Substitutions in an antibody Fv directed against a BrnT family toxin

The target was a bacterial BrnT family toxin: MELVFEWDPEKERENIEKHGVDFEAAERIFFDYCRMERYDDDSSEDEDRWQTMGEFDDVLFVVFTERGNAIRIISARIAEPFERRIYYGNSETHGWQRVNP

The starting Fv, numbered sequentially along each chain, was: VH: EVQLQQSGPELVKPGASVKMSCKASGYDFTGYKIHWVKQKPGQGLEWIGFIDPENGKTKYNEKFKGKATLTSDKSSSTAYMELSSLTSKDSAVYYCARTEHGYFGIDYWGQGTTLTVSS VL: DVLMTQTPLSLPVSLGDQASISCRSSQSSLLNIANHGLEWYLQKPGQSPKLLIYKVSNRFSGVPDRFSGSGSGTDFTLKISRVEAEDLGVYYCFQGLKRKKTFGGGTKLEIK

Backbone model:
């Protein structure tokens, strides 16, 4: 899989202020073999949005969209305790799927 | 057992509105989105939209914006679709169906409601 | 718009034959992990559609193993290894992991 990443620097700045996570860290979770994905019907207004969880130091929760040849990172945060339990396989999946089953 | 029980057939005149229902049982109603699908006689399936009963959020196929209105009632575990300004092009069978949040396919479908719009 | 094109429109078979139905999407996904949301449904005469396959190749509960799904990118296939009378009806592919969710036009599996 060949992945190219992009983002709005202003959105990254806001994200660091809110969540303490930069988008370079968010990018790194896309290479987590155990990464999970879920389609975000609720947030998909003008474009298709996805949620993903993967581990880079902590388990991160990242929202992204596909733009042409690139993955556009929209937001990133540390996963909540219940999301972390899903990532580690300790609860119902709630629609989350492993990228590599 | 999971069931989606739809309201009975409707015969209406052009220009009227109709509201049909989809009563869910056998599962946690707020844990699943309810989709609506149109099928004209002898034709294929067309996605109308969905409602998330947990928060009332709706999404519509652009073709059906202004035509269809989706609502739900948590206390009765019932989803509704209202179709307005009916014409003969609205004559069809309409299905409700569920998907899990995060989406693993449309696993259960109602029996369908037949709408006939006739003068 | 995403278009889902199914071929053939009609597939006459004898019982026991192998059947193969194609679905082509007008768009592909880079995310992909190929094939999120591509599903197959069977609608028998007078019945509601029923889920057969989700995520390209996963059989839904209770679906016989004579049904198999495959494909990637824009090209997907449903195969039935030995057609039985209960398999007759109209098959639809579906792309559900997009804002506008789209069914294919349908393929009628019928007796020759």
């Amino acid at each position: 899989m060949e992945l190219v990443f992009e983002w709005d620097p202003e959105k990254e700045r806001e994200n660091i202020e809110k969540h303490g996570v930069d988008f370079e860290a968010a990018e790194r979770i896309f290479f987590d073999y155990c990464r999970m994905e879920r389609y975000d019907d609720d947030s998909s207004e003008d474009e298709d949005r996805w949620q993903t969880m993967g581990e880079f130091d902590d388990v991160l929760f990242v929202v992204f969209t596909e733009r042409g040849n690139a993955i556009r990172i929209i937001s990133a945060r540390i996963a909540e305790p219940f999301e972390r339990r899903i990532y580690y396989g300790n609860s119902e999946t709630h629609g989350w799927q492993r990228v590599n089953p | 057992e999971v069931q989606l029980q739809q309201s009975g057939p409707e015969l209406v005149k052009p220009g009227a509105s109709v509201k049909m229902s989809c009563k869910a049982s056998g599962y946690d109603f707020t844990g699943y989105k309810i989709h609506w699908v149109k099928q004209k006689p002898g034709q294929g399936l067309e996605w109308i939209g969905f409602i998330d009963p947990e928060n009332g959020k709706t999404k519509y196929n652009e073709k059906f914006k202004g035509k269809a209105t989706l609502t739900s009632d948590k206390s009765s575990s019932t989803a509704y679709m209202e179709l307005s300004s009916l014409t003969s092009k609205d004559s069809a069978v309409y299905y409700c169906a569920r998907t899990e949040h995060g989406y693993f396919g449309i696993d259960y479908w109602g029996q369908g409601t037949t709408l006939t719009v006739s003068s | 718009d995403v278009l889902m094109t199914q071929t053939p429109l009609s597939l006459p078979v004898s019982l026991g034959d192998q059947a193969s139905i194609s679905c082509r999407s007008s768009q592909s996904s880079l995310l992909n992990i190929a094939n999120h949301g591509l599903e197959w449904y069977l609608q028998k005469p007078g019945q509601s559609p029923k889920l057969l396959i989700y995520k390209v190749s996963n059989r839904f509960s209770g679906v016989p193993d004579r049904f198999s799904g495959s494909g990637s990118g824009t090209d997907f296939t449903l195969k039935i290894s030995r057609v039985e009378a209960e398999d007759l009806g109209v098959y639809y592919c579906f792309q559900g992991l997009k804002r506008k969710k789209t069914f294919g036009g349908g393929t009628k599996l019928e007796i020759k």

All structures, and all verdicts on whether binding rose, fell or held steady, came from computation rather than measurement.

1. The first variant carried heavy-chain F104H in CDR-H3, where Phe104 only grazed Thr93 of the target. The substitution was predicted to be tolerated, and the starting design remained the incumbent. His104 made no lasting contact with the target. A ring on the margin of the interface probably contributed too little for a more polar replacement to matter.

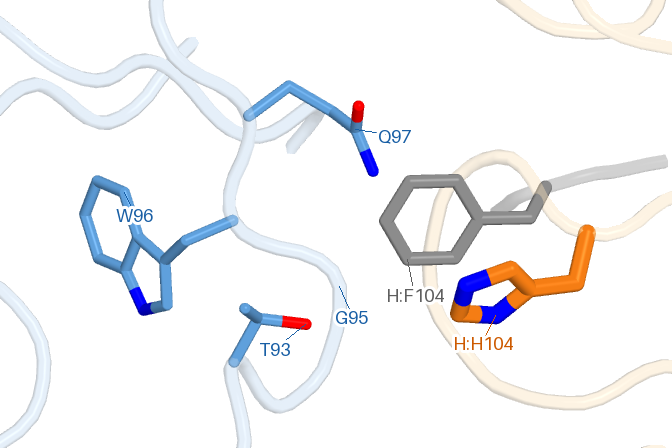
Heavy-chain F104H near target Thr93, Gly95, Trp96 and Gln97, with the old side chain in gray, the new one in orange and target residues in blue. Here and below, any dashes link polar atoms that lie close in one sampled model; the text counts only contacts that most of the models share.

2. Heavy-chain F50L/G102T was combined with light-chain S29T. Phe50 in CDR-H2 had rested against target Asp41, Gly102 in CDR-H3 had skimmed target Arg38, Tyr39, His94 and Gly95, and Ser29 in CDR-L1 had hydrogen-bonded to target Glu66. Together these were predicted to be neutral, and none was kept. Thr29 preserved the hydroxyl and its bond, while Thr102 packed against target Arg38, His94 and Gly95. Leu50, however, scarcely reached Asp41, and heavy-chain Lys57 and light-chain Lys55 and Lys98 lost interactions with target Asp42, Gln97 and Asp48, respectively. Gains and losses may have cancelled.

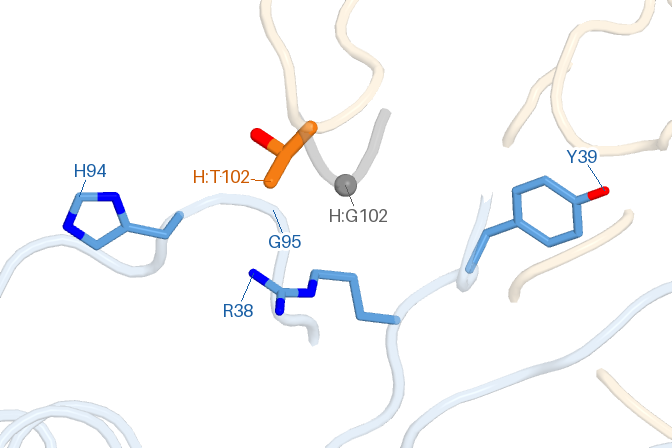
Heavy-chain G102T with target Arg38, Tyr39, His94 and Gly95.

3. Light-chain H36R replaced a CDR-L1 histidine that lay in faint contact with target Glu37. This was predicted to be advantageous, and the variant became the incumbent. Arg36 only brushed target Arg98 and Pro101, and light-chain Lys55 lost its hydrogen bond to target Gln97, so the contacts did not explain the gain. A longer, positively charged side chain may simply have suited an acidic target.

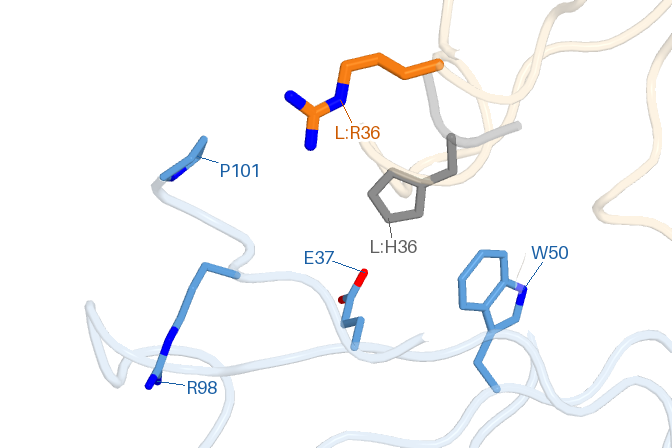
Light-chain H36R with target Glu37, Trp50, Arg98 and Pro101.

4. In CDR-L3, light-chain K101Y exchanged a lysine that formed a salt bridge with target Asp41. The prediction was that this would be severely damaging, and it was discarded. The variant could not be placed reliably on the target. Tyrosine lacks the charge to pair with the aspartate, and its rigid ring may also have fitted poorly where a flexible chain had been.

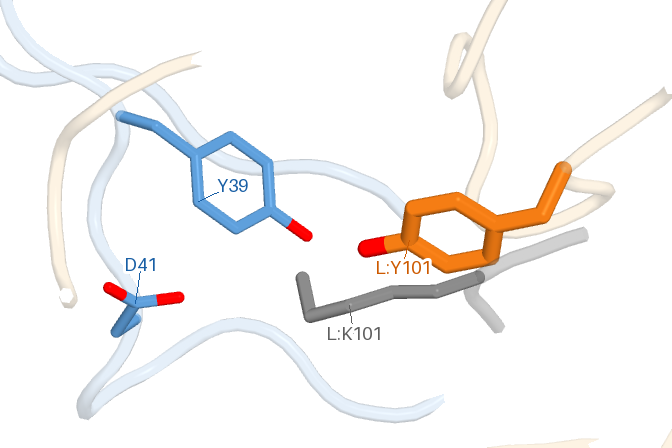
Light-chain K101Y with target Tyr39 and Asp41.

5. Heavy-chain G102F was introduced with light-chain L30I/R99K. Gly102 had lightly touched target Gly95. Leu30 in CDR-L1 had packed against target Glu66, Asn69 and Ala70, with a backbone hydrogen bond to Glu66. Arg99 in CDR-L3 had lain along the target's Ser44–Asp48 loop, forming a salt bridge with Asp48 and hydrogen bonds to Tyr39, Glu45, Asp46 and Asp48. The combination was predicted to be advantageous and was carried forward whole. Phe102 now packed against target Arg38, and Ile30 retained most of the leucine's contacts. Lys99 gave up the salt bridge and part of the loop contact, but its backbone still bonded to Tyr39 and Asp48. An aromatic ring against arginine was a plausible source of the gain, although no substitution was tested alone.

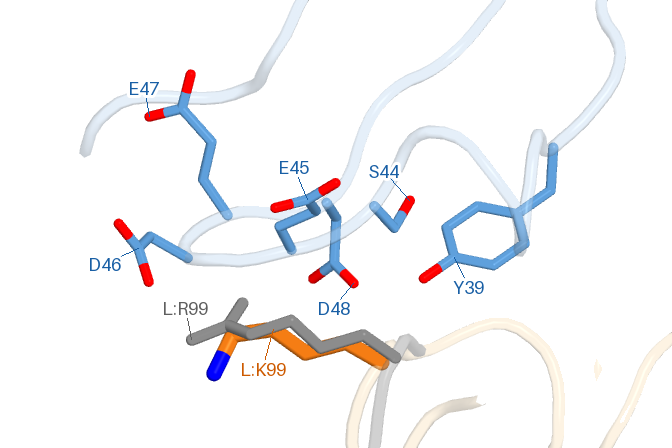
Light-chain R99K with target Tyr39 and the loop from Ser44 to Asp48.

6. Heavy-chain Y103E altered a CDR-H3 tyrosine that just reached target Asp41. It was predicted to be damaging and was not retained. Glu103 made only glancing contact with target His94 and Gly95, and light-chain Lys55 no longer packed against target Gln97. A new negative charge near an acidic surface was a likely liability, as was the loss of a ring that may have supported the loop.

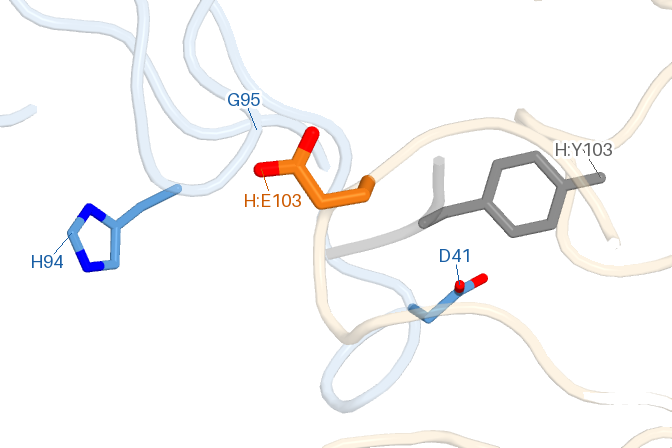
Heavy-chain Y103E with target Asp41, His94 and Gly95.

7. Heavy-chain Glu100, also in CDR-H3, had no persistent contact with the target and was changed by E100L. The substitution was predicted to be damaging, leaving the incumbent in place. Leu100 likewise stayed clear of the target, but heavy-chain Lys33 lost its salt bridge to target Asp41. The effect thus appeared indirect: the glutamate may have helped to organize the binder's own loops.

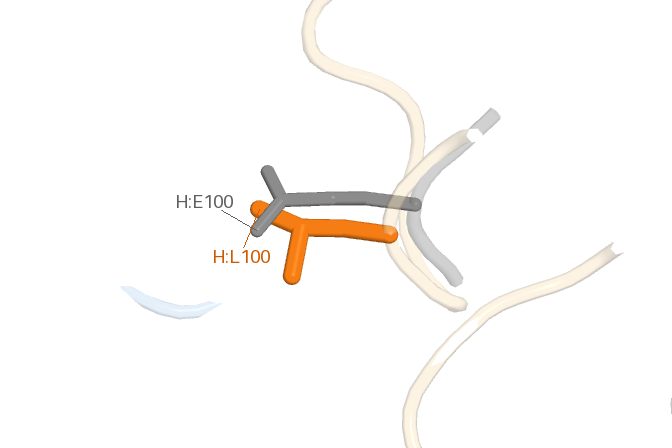
Heavy-chain E100L, with no target residue near enough to be drawn.

8. Light-chain K98W placed tryptophan at a CDR-L3 position where lysine loosely approached target Tyr39, Asp41 and Asp48. The predicted effect was damaging, and the variant was set aside. Trp98 packed against Asp48, and heavy-chain Lys33 and Tyr103 gained contacts with target Asp41 and Gly95, respectively. However, Lys33 lost its salt bridge to target Asp42, while light-chain Leu31 and Ile33 stopped packing against target Trp50 and Glu37, respectively. The bulky ring probably disturbed the neighboring fit, besides removing a charge that complemented the aspartates.

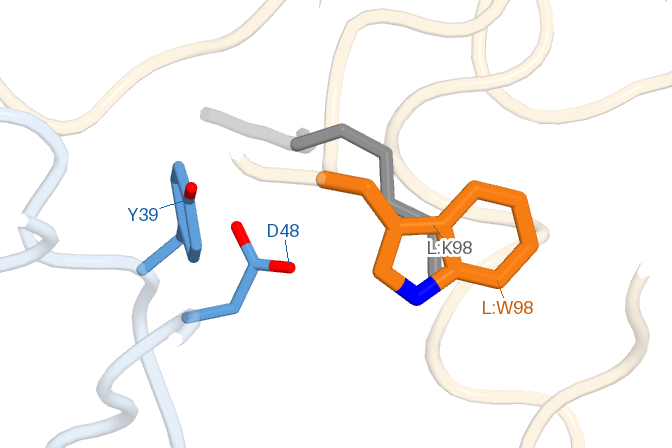
Light-chain K98W with target Tyr39 and Asp48.

9. Heavy-chain K33Y/K59H/F102W spanned all the heavy-chain CDRs. Lys33 had formed salt bridges with target Asp41 and Asp42, Lys59 had paired with target Glu45 and bonded to the backbone of Asp42 and Ser44, and Phe102 had packed against target Arg38. This variant was predicted to be severely damaging and was dropped. No dependable model of the complex emerged. Removing positive charge opposite the acidic stretch, or enlarging the ring at position 102, could have been responsible, but the effects could not be separated.

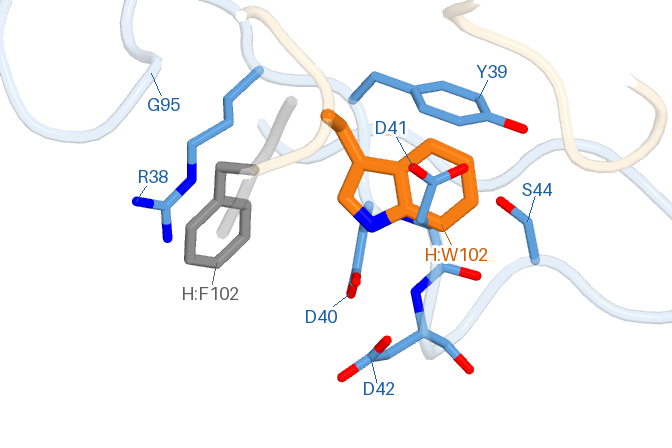
Heavy-chain F102W, overlaid on the earlier design's pose, with target Arg38 to Asp42, Ser44 and Gly95.

10. Light-chain K101N returned to the lysine paired with target Asp41, this time with a small neutral amide. It was predicted to be damaging, and Lys101 stayed. Asn101 held no stable contact, and the binder shifted on the target. Heavy-chain Lys33 and Phe102 gained contacts with Asp41, and Tyr103 with target His94, but heavy-chain Phe50 lost Asp41, and Lys33 and Lys57 lost interactions with target Asp42. Taken with K101Y, this suggested that the salt bridge helped to fix the binder's orientation.

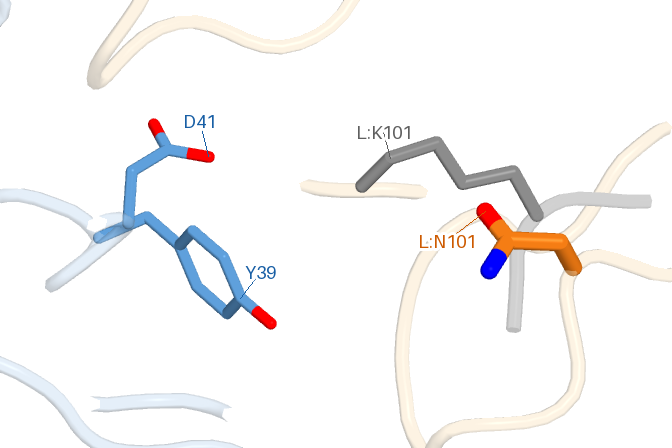
Light-chain K101N with target Tyr39 and Asp41.

11. Heavy-chain K33Y was paired with light-chain I33V/L97M. Lys33 in CDR-H1 had bridged to target Asp41 and Asp42, Ile33 in CDR-L1 had packed against target Glu37, Trp50, Gln97 and Val99, and Leu97 in CDR-L3 had rested on target Tyr39 and Trp50. The set was predicted to be advantageous and supplied the new incumbent. Tyr33 packed against Asp41 and hydrogen-bonded to Asp42, although heavy-chain Lys57 no longer packed against the latter. Val33 lost only the Val99 contact, and the flexible Met97 remained on both aromatic rings. The credit could not be apportioned, but a charge at heavy-chain position 33 was evidently dispensable here, making K33Y an unlikely sole cause of the result for variant 9.

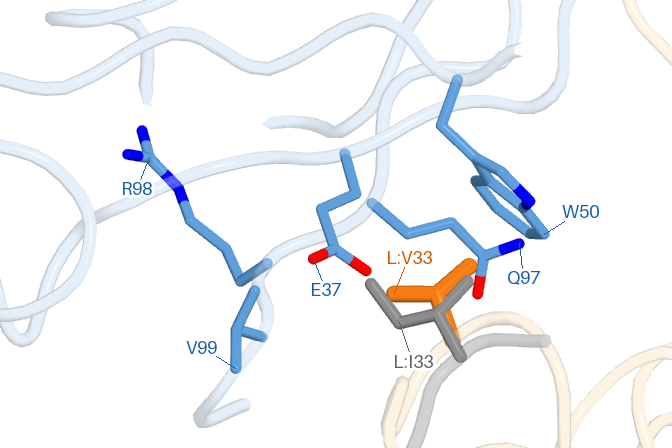
Light-chain I33V with target Glu37, Trp50, Gln97, Arg98 and Val99.

12. Light-chain K101R kept the positive charge of the lysine that bridged to target Asp41. Binding was nevertheless predicted to suffer, and this damaging substitution was rejected. Arg101 still formed the salt bridge, but heavy-chain Lys59 switched from target Glu45 to Asp41, and light-chain Lys99 ceased to pack against target Asp46. Charge alone therefore seemed insufficient: the position apparently also needed the slimmer shape of lysine.

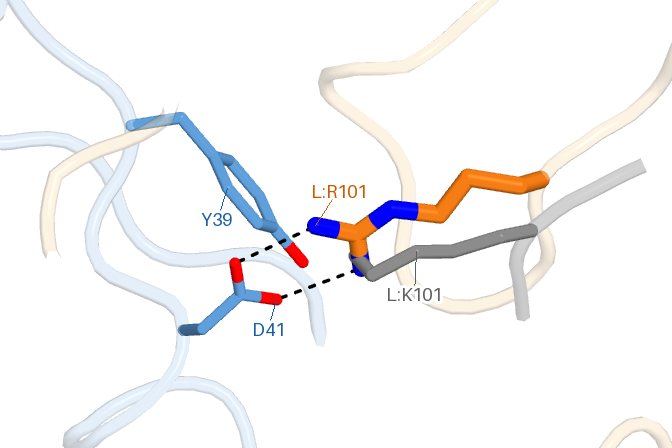
Light-chain K101R with target Tyr39 and Asp41.

13. Heavy-chain F50A accompanied light-chain S29N/N32Q. Phe50 had packed against target Asp41, Ser29 had hydrogen-bonded to target Glu66, and Asn32 in CDR-L1 had lain against target Val99. Jointly they were predicted to be severely damaging, and the incumbent stood. The variant had no credible binding pose from which to read contacts. Alanine may have left a cavity that the leucine of variant 2 had partly filled, and asparagine, unlike threonine, lacked the serine's hydroxyl, but no single cause could be established.

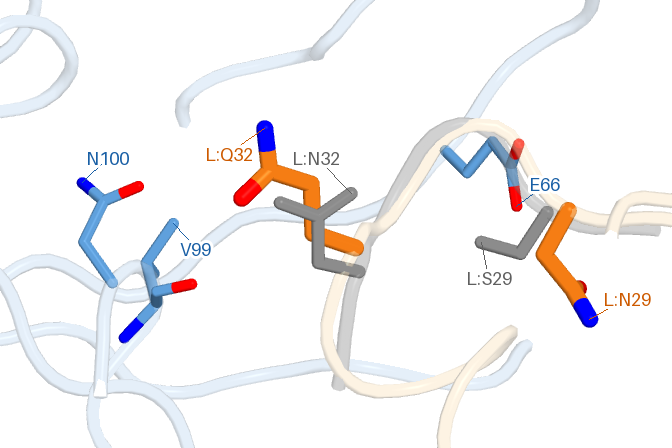
Light-chain S29N/N32Q with target Glu66, Val99 and Asn100.

14. Light-chain S29T/I30K/K101Y altered the serine bonded to target Glu66, the isoleucine that bonded to Glu66 through its backbone and packed against it and target Asn69, and the lysine paired with target Asp41. A severely damaging effect was predicted, and nothing was carried forward. The position of the binder on the target was left uncertain. K101Y had done as much by itself and could have accounted for the result, so little was learned about Thr29 or Lys30.

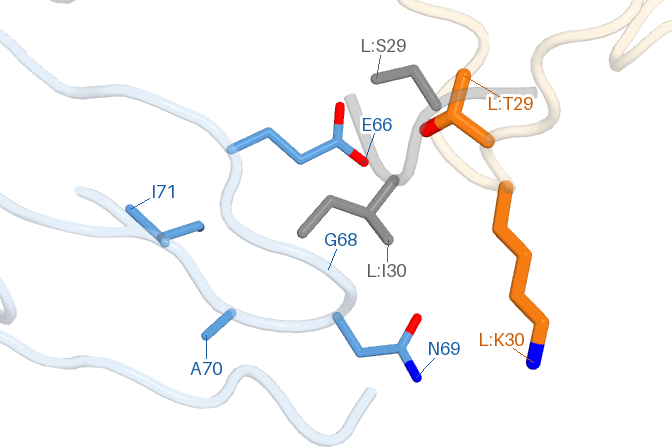
Light-chain S29T/I30K, overlaid on the earlier design's pose, with target Glu66, Gly68, Asn69, Ala70 and Ile71.

15. Light-chain N32P put proline in place of the CDR-L1 asparagine that packed against target Val99. This substitution was predicted to be advantageous and entered the incumbent. Pro32 packed against the same valine, so no new partner explained the improvement. Its nonpolar ring may have matched valine better, and its restricted backbone may have steadied a loop whose neighboring residues reached target Trp50, Phe64 and Glu66.

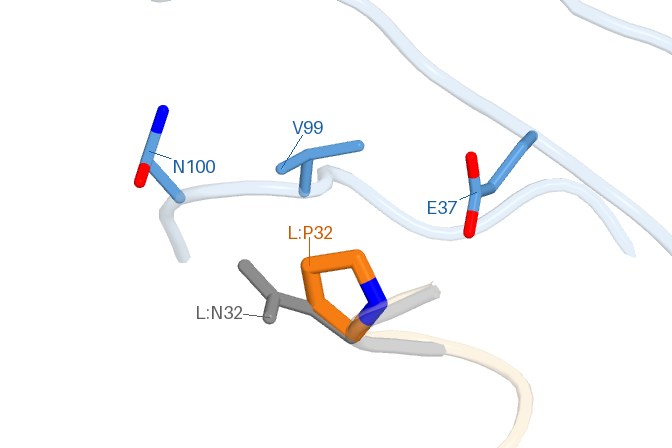
Light-chain N32P with target Glu37, Val99 and Asn100.

16. Heavy-chain D52N/E100L was joined by light-chain K98R. Asp52 in CDR-H2 had sat near the like charge of target Asp42, Glu100 had no regular target partner, and Lys98 now formed a salt bridge with target Asp48. The variant was predicted to be severely damaging and was not adopted. Asn52 replaced the repulsion with a hydrogen bond, and heavy-chain Lys59 packed against target Glu45, but heavy-chain Tyr33 lost its bond to the Asp42 backbone. Arg98 lacked the salt bridge, its backbone bonding to target Tyr39, and Leu100 again made no contact. E100L, already damaging alone, probably contributed, and any benefit of D52N would have been masked.

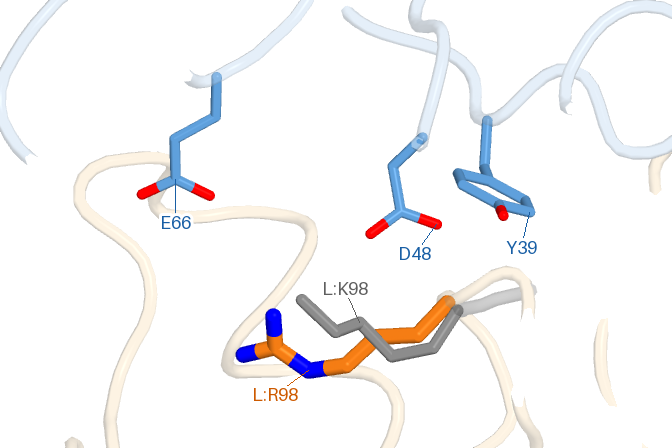
Light-chain K98R with target Tyr39, Asp48 and Glu66.

17. Light-chain L31Q replaced the CDR-L1 leucine seated on target Trp50 and Phe64. It was predicted to be damaging, so the leucine was retained. Gln31 still touched both rings and added packing and hydrogen bonds with target Glu66. These apparently did not repay the cost of burying a polar amide against an aromatic patch.

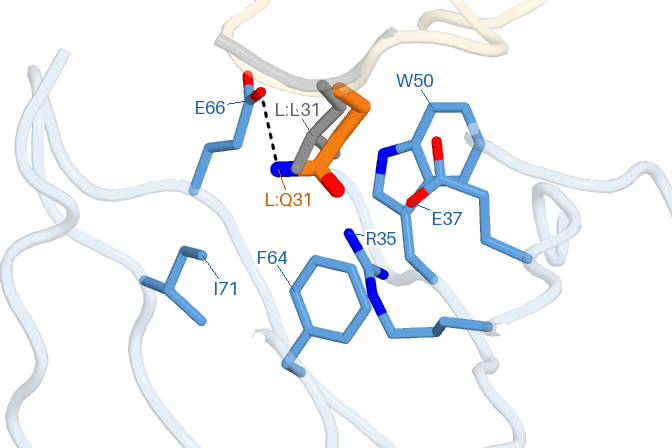
Light-chain L31Q with target Glu37, Trp50, Phe64, Glu66 and Ile71.

The best design overall was variant 15, which carried heavy-chain K33Y/G102F and light-chain L30I/N32P/I33V/H36R/L97M/R99K. It had a confidently modelled interface and was predicted to bind far better than the starting Fv.

Its sequence was: VH: EVQLQQSGPELVKPGASVKMSCKASGYDFTGYYIHWVKQKPGQGLEWIGFIDPENGKTKYNEKFKGKATLTSDKSSSTAYMELSSLTSKDSAVYYCARTEHFYFGIDYWGQGTTLTVSS VL: DVLMTQTPLSLPVSLGDQASISCRSSQSSILPVANRGLEWYLQKPGQSPKLLIYKVSNRFSGVPDRFSGSGSGTDFTLKISRVEAEDLGVYYCFQGMKKKKTFGGGTKLEIK

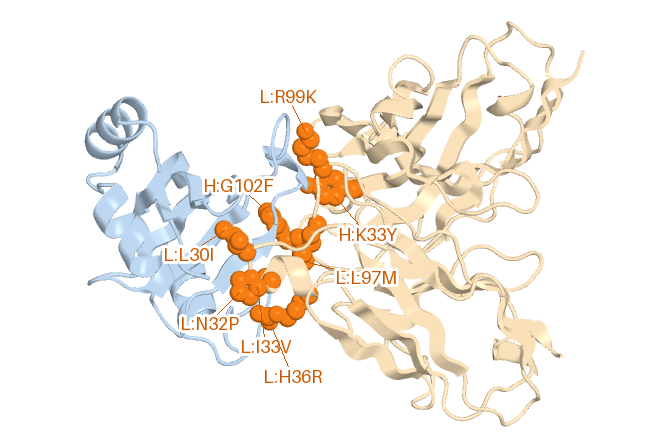
The final complex, with the target in pale blue, the binder in pale orange and the side chains that differ from the start as orange spheres.

Against the target's acidic stretch from Asp40 to Asp48, the predictions favored well-placed lysines. Light-chain Lys101 opposite Asp41 was the clearest case, since tyrosine, asparagine and even arginine were damaging there. Light-chain Lys98 and Lys99 and heavy-chain Lys57 and Lys59 engaged the rest of this stretch, with the backbone of Lys99 bonding to target Tyr39 and Asp48. Aromatic rings complemented them, at heavy-chain positions 33 and 50 against target Asp41 and at 102 against target Arg38.

On the target's strands around Tyr39, Trp50, Phe64 and Ile71, the predictions favored nonpolar side chains of moderate size: light-chain Ile30, Leu31, Val33 and Met97. Around these, the preferred design had a hydroxyl at light-chain position 29 for target Glu66, proline at 32 against target Val99, and arginine at 36, which in the final model bonded to the backbone of target Arg98 and Val99. The predictions argued against glutamine at light-chain position 31, tryptophan at 98, an acidic residue at heavy-chain position 103, and replacing heavy-chain Glu100 with leucine, even though that residue made no steady contact with the target.